Student: The target is a glycosyl transferase from Rhodobacterales, possibly just one domain, and the binder is a nanobody.

Target sequence: MPKIAYILLCHEDPDAIIEQAQYLTQSGDYIAIHFDKRSSDSAYRKIRSALVGMPNAALCQKRVKCAWGGWSLVQATLNTLRTGLAAFPSAVFHA

Starting nanobody: QVQLQESGGGLVQPGGSLRLSCAASGTLSSDDNLGWYRQAPGKERELVASIKGIVYTDYAESVEGRFTISRDNVKNTLYLQMNSLKPEDTAMYYCRDWTRDSWGQGTQVTVSS

The two are predicted to dock like this:
Amino acid sequence: MPKIAYILLCHEDPDAIIEQAQYLTQSGDYIAIHFDKRSSDSAYRKIRSALVGMPNAALCQKRVKCAWGGWSLVQATLNTLRTGLAAFPSAVFHA
Amino acid sequence: QVQLQESGGGLVQPGGSLRLSCAASGTLSSDDNLGWYRQAPGKERELVASIKGIVYTDYAESVEGRFTISRDNVKNTLYLQMNSLKPEDTAMYYCRDWTRDSWGQGTQVTVSS
Repeated sequence: MPKIAYILLCHEDPDAIIEQAQYLTQSGDYIAIHFDKRSSDSAYRKIRSALVGMPNAALCQKRVKCAWGGWSLVQATLNTLRTGLAAFPSAVFHA
Repeated sequence: QVQLQESGGGLVQPGGSLRLSCAASGTLSSDDNLGWYRQAPGKERELVASIKGIVYTDYAESVEGRFTISRDNVKNTLYLQMNSLKPEDTAMYYCRDWTRDSWGQGTQVTVSS
């Protein structure tokens, strides 16, 4: 069965984000995560530290300030997709 | 189990360069999560750089722009290119394989005039 790569755009609660990454990757699936640039740097670092040890998870480094209905959401999604493609060369991405 | 062996450390002057190598006893996969840590005397180990896949890399702020992590899956070797070295880079450097929960034994880097 092909493995699914999830794209997650987030802005709060680093502990919940870490738990979701653990949950979604338990089955062997992949996750790439974008954490809104407007959010706390300490929360970002907490997520970063937790994900470095998760082989199926990657954190997008080119963060954007997201606003609904704007180009920033498209840019965040593309930045996060690029992150997933770079980190998970064996993953199968479905359109 | 994967055995990891670091090499390439030594004494270098400030501003100099070193290239660290970490040879793995088993086959490294492009899905492996690998990295370099360092530990200075009296301090805790800190993440220096990590690589997932071939091109997803991350660096500590203190080394970004000066250090480059890379891997060669044909040689089963992880590298750390260290440029513009400073005295605060003095530490024991360790190879880390998170995928298999393995550490190398370390190689000493000393930056001193």

Where do they meet?

Tutor: On a patch of the target that includes helix residues R48, V52 and A86, a strand at A57 to L59, and loops around P55 and S90. The nanobody, numbered sequentially rather than by an antibody scheme, approaches mostly through CDR2. All structures and binding changes here are computed, not measured.

Student: Does the binder swap N33K improve, impair or maintain binding?

Tutor: It likely impairs it. N33 in CDR1 rests against the target's P55, and with lysine there the binder has no reliable modelled position. A long, charged side chain may fit poorly beside that nonpolar ring. The starting design remains the current lead.

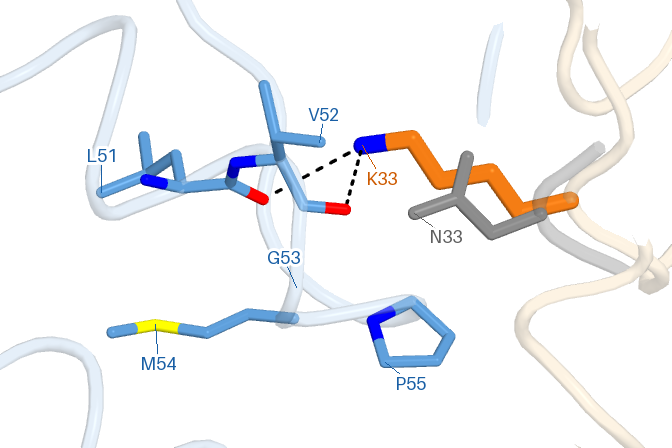
N33K near target G53, M54 and P55, with the old side chain gray, the new one orange and target residues blue. Each close-up shows one of several predicted models, with close polar atoms joined by dashes; the text counts only contacts that most of the models share.

Student: Would you call S50A/Y59K a stronger or weaker binder?

Tutor: Stronger, by prediction, so it becomes the current lead. Binder position 50 only grazes target V52, as either serine or alanine. Y59 has a backbone hydrogen bond to target R48, whereas K59 just brushes R48 and V52. The gains appear elsewhere: binder K52 adds a hydrogen bond to the backbone of target V52, and framework E61 settles against target R45. The binder may seat slightly differently, but neither swap can be credited alone.

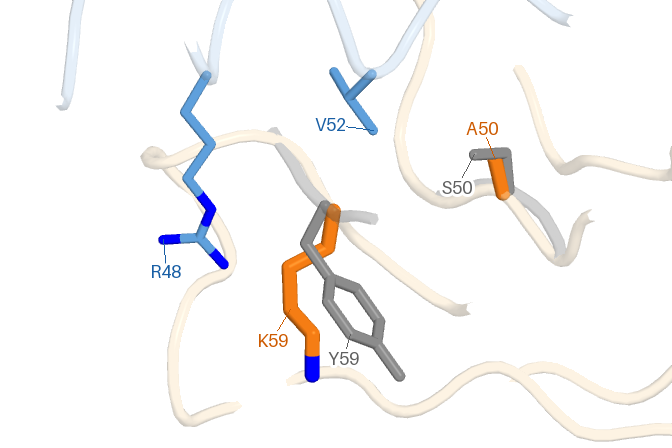
S50A/Y59K beside target R48 and V52, with the old binder laid onto the new pose.

Student: What's the binding outcome of K52R/G53A?

Tutor: A large predicted reduction. In the current lead, K52 in CDR2 hydrogen bonds to the target backbone at L51, V52, M54 and A57, while binder G53 lies close to target A86, A87 and P89. The variant has no dependable pose. Arginine keeps the charge, but its broad, flat tip may not fit where lysine's compact one does, and alanine's methyl could add crowding.

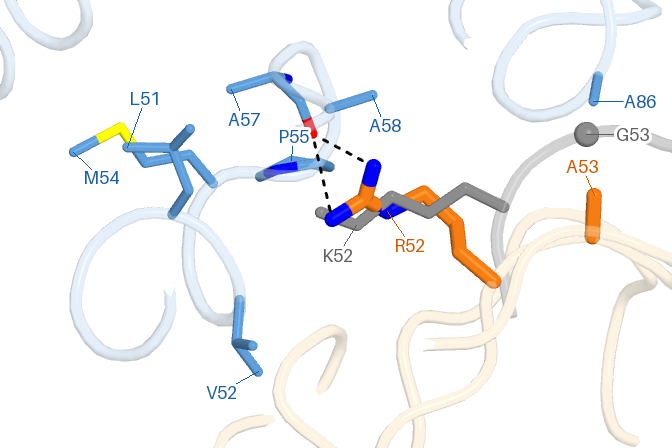
K52R/G53A near target L51, V52, M54, A57 and A86.

Student: Would N33W make the binder better?

Tutor: Probably not; it looks far worse. Asparagine's contact with target P55 gives way to an uncertain docking. Aromatic rings often stack well on proline, so I infer that this spot lacks room for tryptophan.

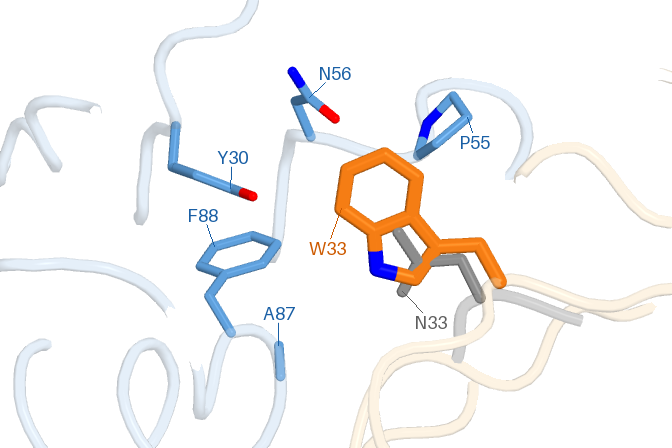
N33W near target P55, N56, A87 and F88.

Student: Does N33I weaken the interaction?

Tutor: Yes, it is predicted to. Isoleucine still touches target P55, but binder K52 loses its hydrogen bonds to target L51 and V52, and binder Y56 loses its packing against target L59. The branched side chain may nudge CDR2 out of place, preserving a local contact at the expense of others.

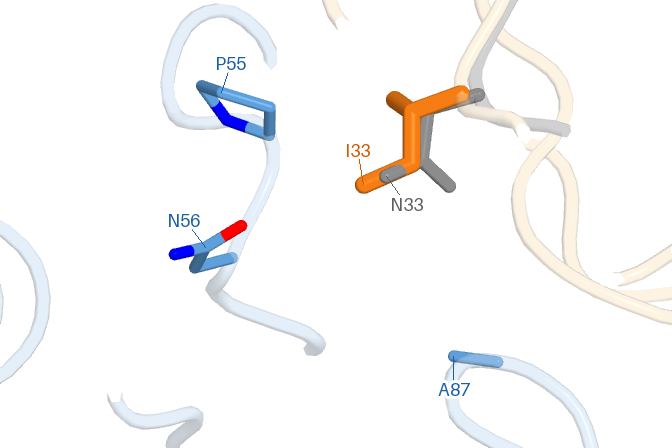
N33I beside target P55, N56 and A87.

Student: What's your estimate for Y56Q?

Tutor: It likely impairs binding severely. Y56 in CDR2 lies against target A58, L59, T83, A86 and A87, and hydrogen bonds to the L59 backbone. With glutamine, no convincing complex emerges. Glutamine can form hydrogen bonds too, but presumably cannot replace a broad ring on this mostly nonpolar surface.

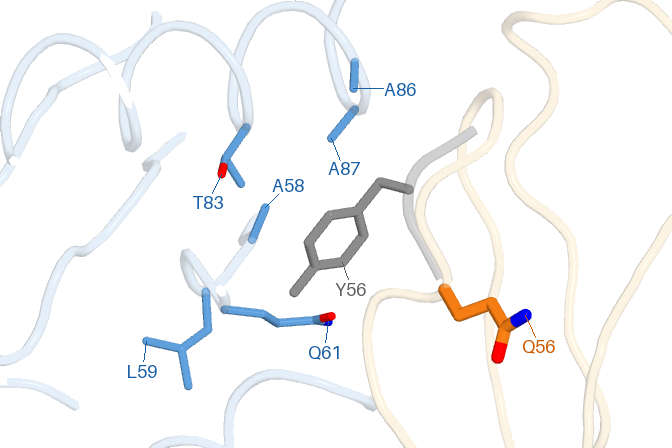
Y56Q near target A58, L59, T83 and A87, with the variant laid onto the earlier pose.

Student: Is A50G/G53Y/Y56F stronger or weaker?

Tutor: Much weaker, as modelled, with no settled binding position. In CDR2, A50G removes a methyl that skims target V52, G53Y adds a large ring near target A87 and P89, and Y56F keeps the ring but drops the hydroxyl that can bond to target L59. Crowding and a lost hydrogen bond are both plausible, and this variant cannot separate them.

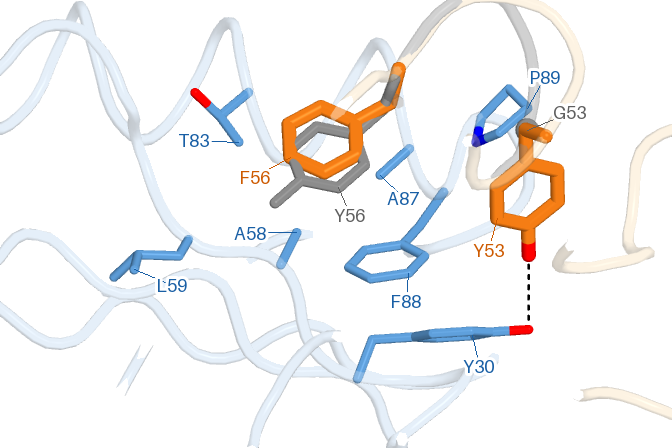
The G53Y and Y56F swaps near target L59, T83, A87 and P89.

Student: What comes of G53S alone?

Tutor: A steep drop in predicted binding. The binder's glycine only lightly touches target A86, A87 and P89, yet serine leaves the pose unresolved. Glycine may matter because it takes so little space, or because it allows a backbone turn that other residues resist.

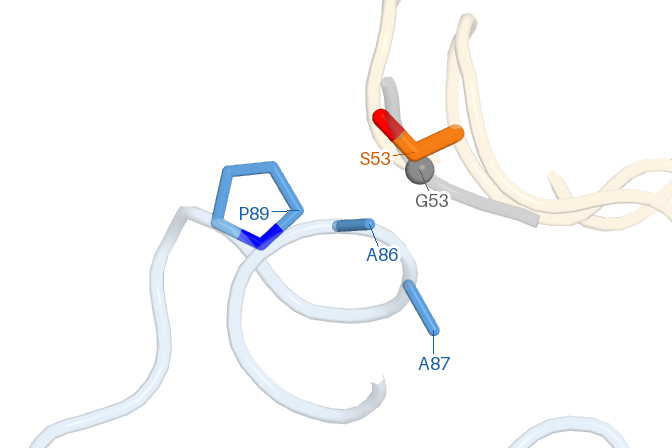
G53S beside target A86, A87 and P89.

Student: Would K52L/I54W be a better binder?

Tutor: Probably not; it looks much worse, and its placement is unclear. Leucine has no side-chain donor to replace K52's hydrogen bonds to the target. Binder I54 leans on target P89 and makes a backbone-to-backbone hydrogen bond with target A86, an arrangement that bulky tryptophan might disturb. Either swap could contribute.

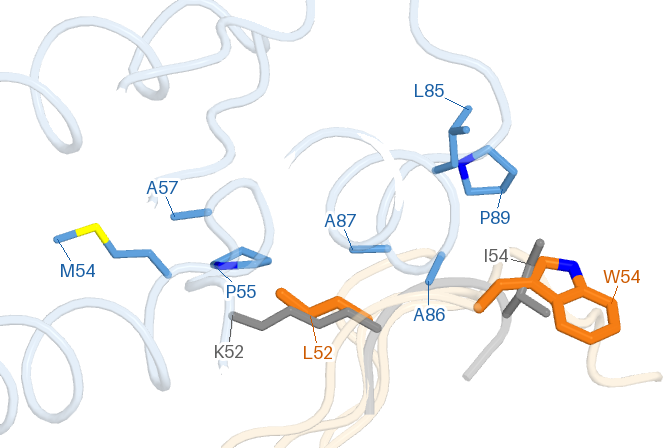
K52L/I54W near target M54, A57, A86 and P89, with the variant laid onto the earlier pose.

Student: Does K52Y loosen the interaction?

Tutor: Yes, sharply, according to the prediction, and no credible pose remains. Lysine's charged tip can donate hydrogen bonds in several directions, which suits the backbone carbonyls of target L51, V52, M54 and A57. Tyrosine's neutral hydroxyl, on a rigid ring, probably cannot serve that cluster.

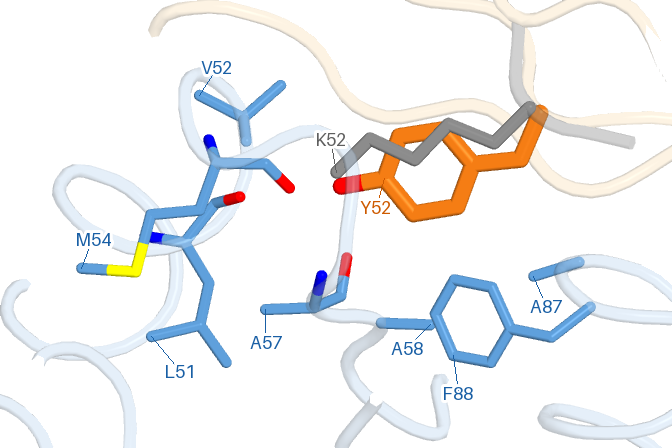
K52Y near target L51, V52, M54 and A57, with the variant laid onto the earlier pose.

Student: How would you estimate the effect of V55T?

Tutor: It likely improves binding, and it joins the current lead. This CDR2 position has only glancing contact with target A86 before and after, so the contacts don't explain the gain. Threonine keeps valine's shape while trading a methyl for a hydroxyl, which might suit a partly exposed position.

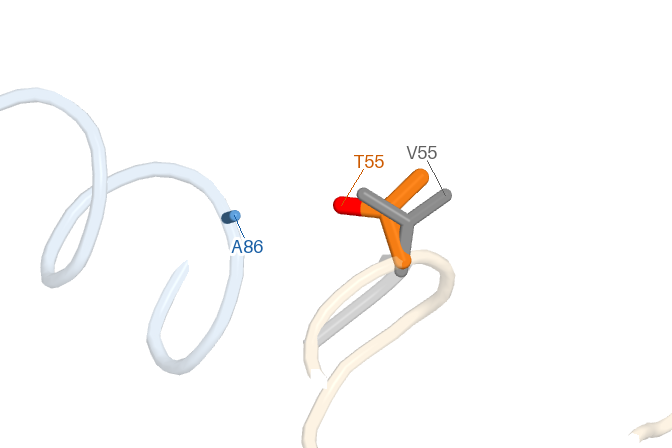
V55T beside target A86.

Student: Does G53N give a stronger or weaker binder?

Tutor: A far weaker one is expected. In the current lead, binder G53 makes a backbone-to-backbone hydrogen bond with target A87, while the asparagine variant cannot be placed with confidence. As with serine, a side chain may prevent the two backbones from approaching so closely.

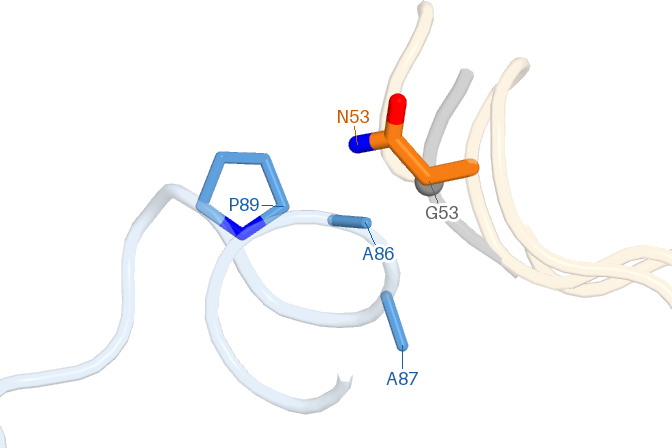
G53N beside target A86, A87 and P89.

Student: What's the outcome of D58G?

Tutor: A reduction in predicted binding. D58 in CDR2 forms a salt bridge with target R48 and sits against R48 and V52. Glycine keeps only a faint touch on V52. Framework E64 also loses its salt bridge to R48, and binder Y56 its packing on target A86. The aspartate seems to hold this side of the interface in place as well as pairing charges.

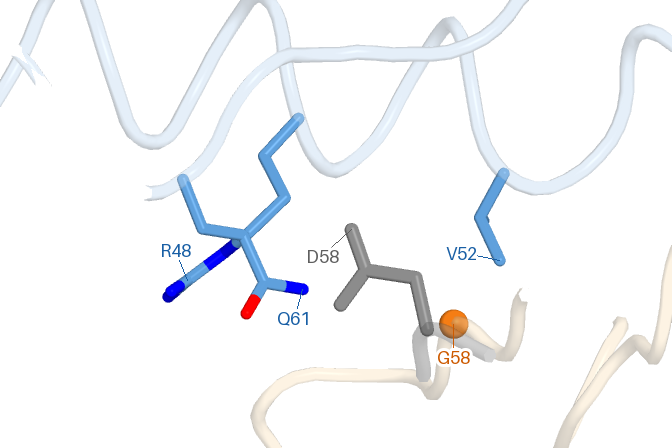
D58G near target R48, V52 and Q61.

Student: Would K52L by itself make the binder better?

Tutor: Probably not; it looks far worse, again without a trustworthy pose, so this swap does harm even without I54W. Leucine might imitate lysine's nonpolar contact with target P55 and A87, but it offers the backbone carbonyls nothing. That suggests the charged tip is what counts.

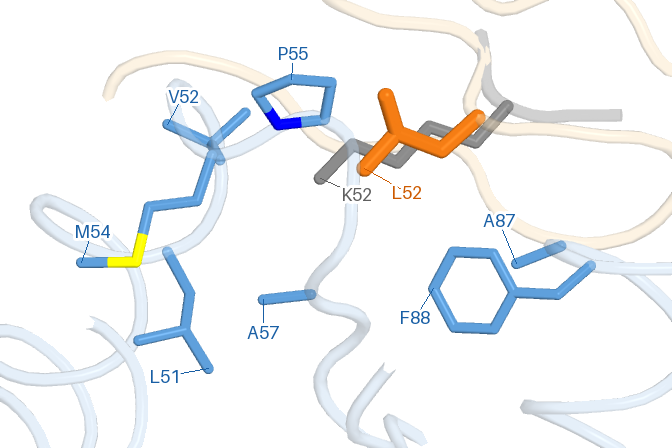
K52L near target L51, V52, M54 and A57, with the variant laid onto the earlier pose.

Student: Does S29G weaken the interaction?

Tutor: No, the modelled interaction tightens, and the swap enters the current lead. Neither residue at this CDR1 position keeps any consistent contact with the target, but nearby binder D31 gains a hydrogen bond to the backbone of target S90. Glycine may let the loop bend into a better fit.

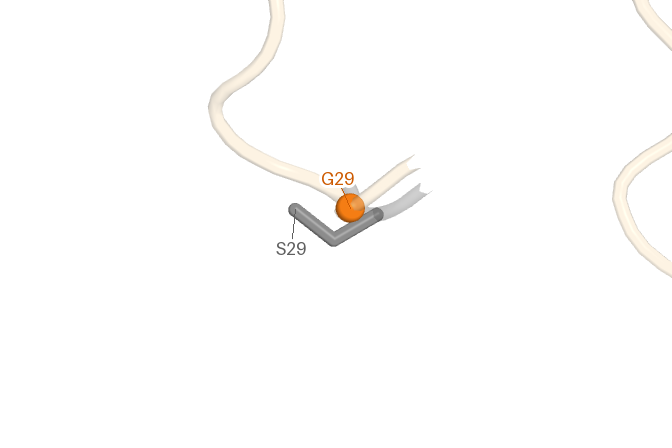
S29G, with no target residue close enough to be drawn.

Student: Does S30R/D32S/N33A improve, impair or maintain binding?

Tutor: It likely improves it, making this the current lead. In CDR1, R30 lies against target P89, which serine hardly reached; arginine's long stem offers more surface to the ring. Position 32 stays essentially off the target. A33 keeps the contact with target P55 but gives up a backbone hydrogen bond that N33 has by now formed there. A small residue fits the earlier hints of limited room, though the gain belongs to the swaps together.

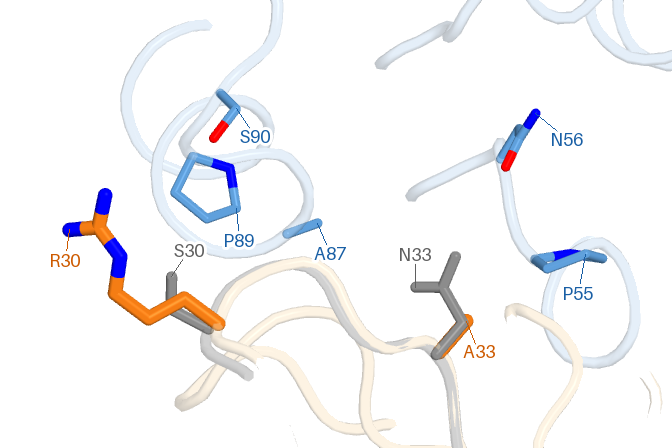
The S30R and N33A swaps near target P55, P89 and S90.

Student: Would you call T55M/T57L/D58S stronger or weaker?

Tutor: Much weaker in the prediction, with no well-defined pose. In the current lead, binder T55 grazes target A86, T57 bonds through its backbone to target Q61, and D58 pairs with target R48. Serine cannot keep that salt bridge, which echoes D58G, but the larger methionine and leucine may also disturb CDR2.

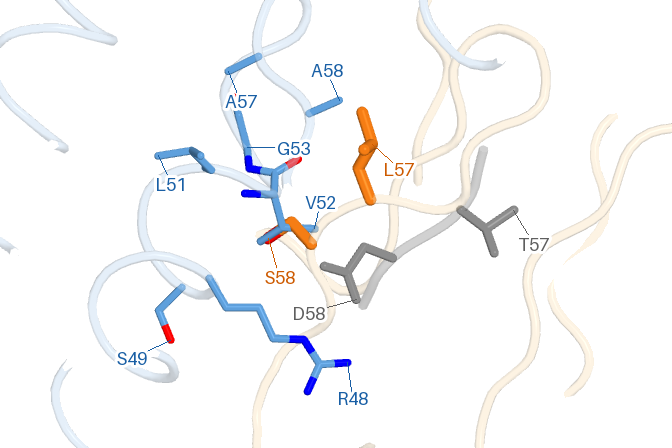
The T57L and D58S swaps near target R48, V52 and A58, with the variant laid onto the earlier pose.

Student: What happens to binding with K52I/T55M/W98Y?

Tutor: A large reduction is predicted, and the docking becomes unreliable. Isoleucine removes K52's hydrogen-bonding tip, methionine lengthens the side chain near target A86, and tyrosine shrinks the CDR3 ring that covers target G53 and P55. Losing the lysine could be enough, judging by the single swaps there, so this says little about the other two.

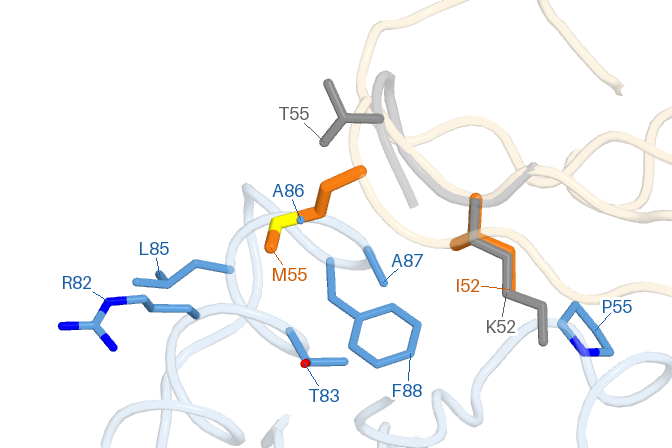
The K52I and T55M swaps near target P55, A86 and A87, with the variant laid onto the earlier pose.

Student: Would A50P/Y56S make the binder better?

Tutor: Probably not; it looks far worse and finds no clear position on the target. Serine keeps a hydroxyl but lacks Y56's reach toward target L59 and its ring against T83, A86 and A87. Proline, replacing an alanine at the fringe of target V52, may also distort the binder's backbone.

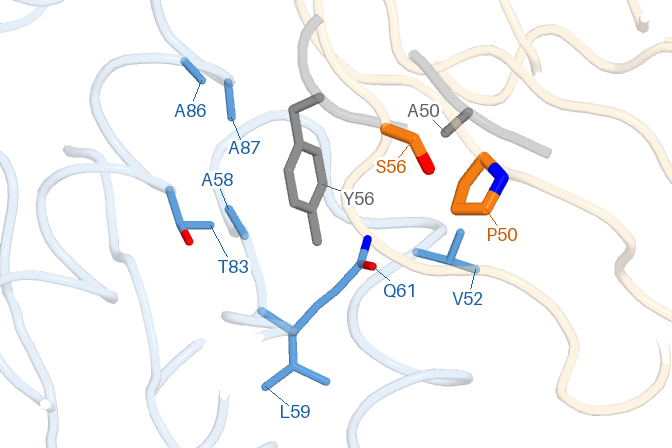
A50P/Y56S near target V52, L59, T83 and A87.

Student: Which design comes out best overall?

Tutor: The one carrying S29G/S30R/D32S/N33A/S50A/V55T/Y59K. Its predicted binding is far better than the starting design's, and its modelled interface is confident.

Final nanobody: QVQLQESGGGLVQPGGSLRLSCAASGTLGRDSALGWYRQAPGKERELVAAIKGITYTDKAESVEGRFTISRDNVKNTLYLQMNSLKPEDTAMYYCRDWTRDSWGQGTQVTVSS

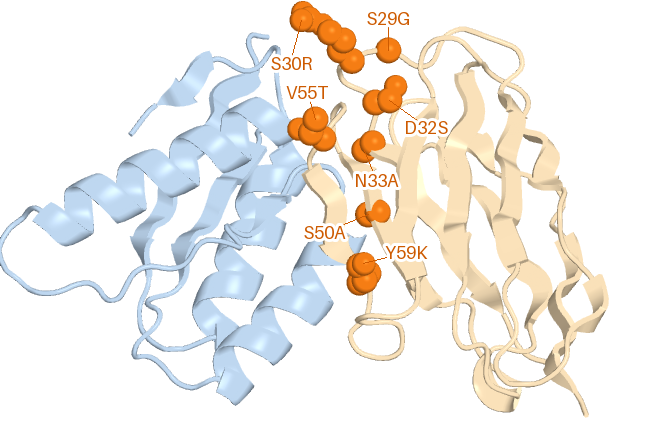
The whole final complex, with the target pale blue, the binder pale orange and side chains that differ from the start as orange spheres.

Student: So what does this target want from a binder?

Tutor: The predictions favor a CDR2 core with lysine at 52 for the target's backbone carbonyls, glycine at 53 for a close approach to target A87, tyrosine at 56 to cover the nonpolar patch and bond to target L59, and aspartate at 58 for target R48. Around it, the binder's acidic E61 and E64 pair with target R45 and R48, D31 bonds to target S90, and L47 and W98 supply nonpolar contact, though none of these is tested alone.

The predicted gains come at the edges: glycine at binder position 29, threonine at 55, and the combinations S50A/Y59K and S30R/D32S/N33A. The predictions argue against long, bulky or branched residues at 33, adding a side chain at 53, replacing the lysine at 52, or giving up the ring at 56 or the charge at 58.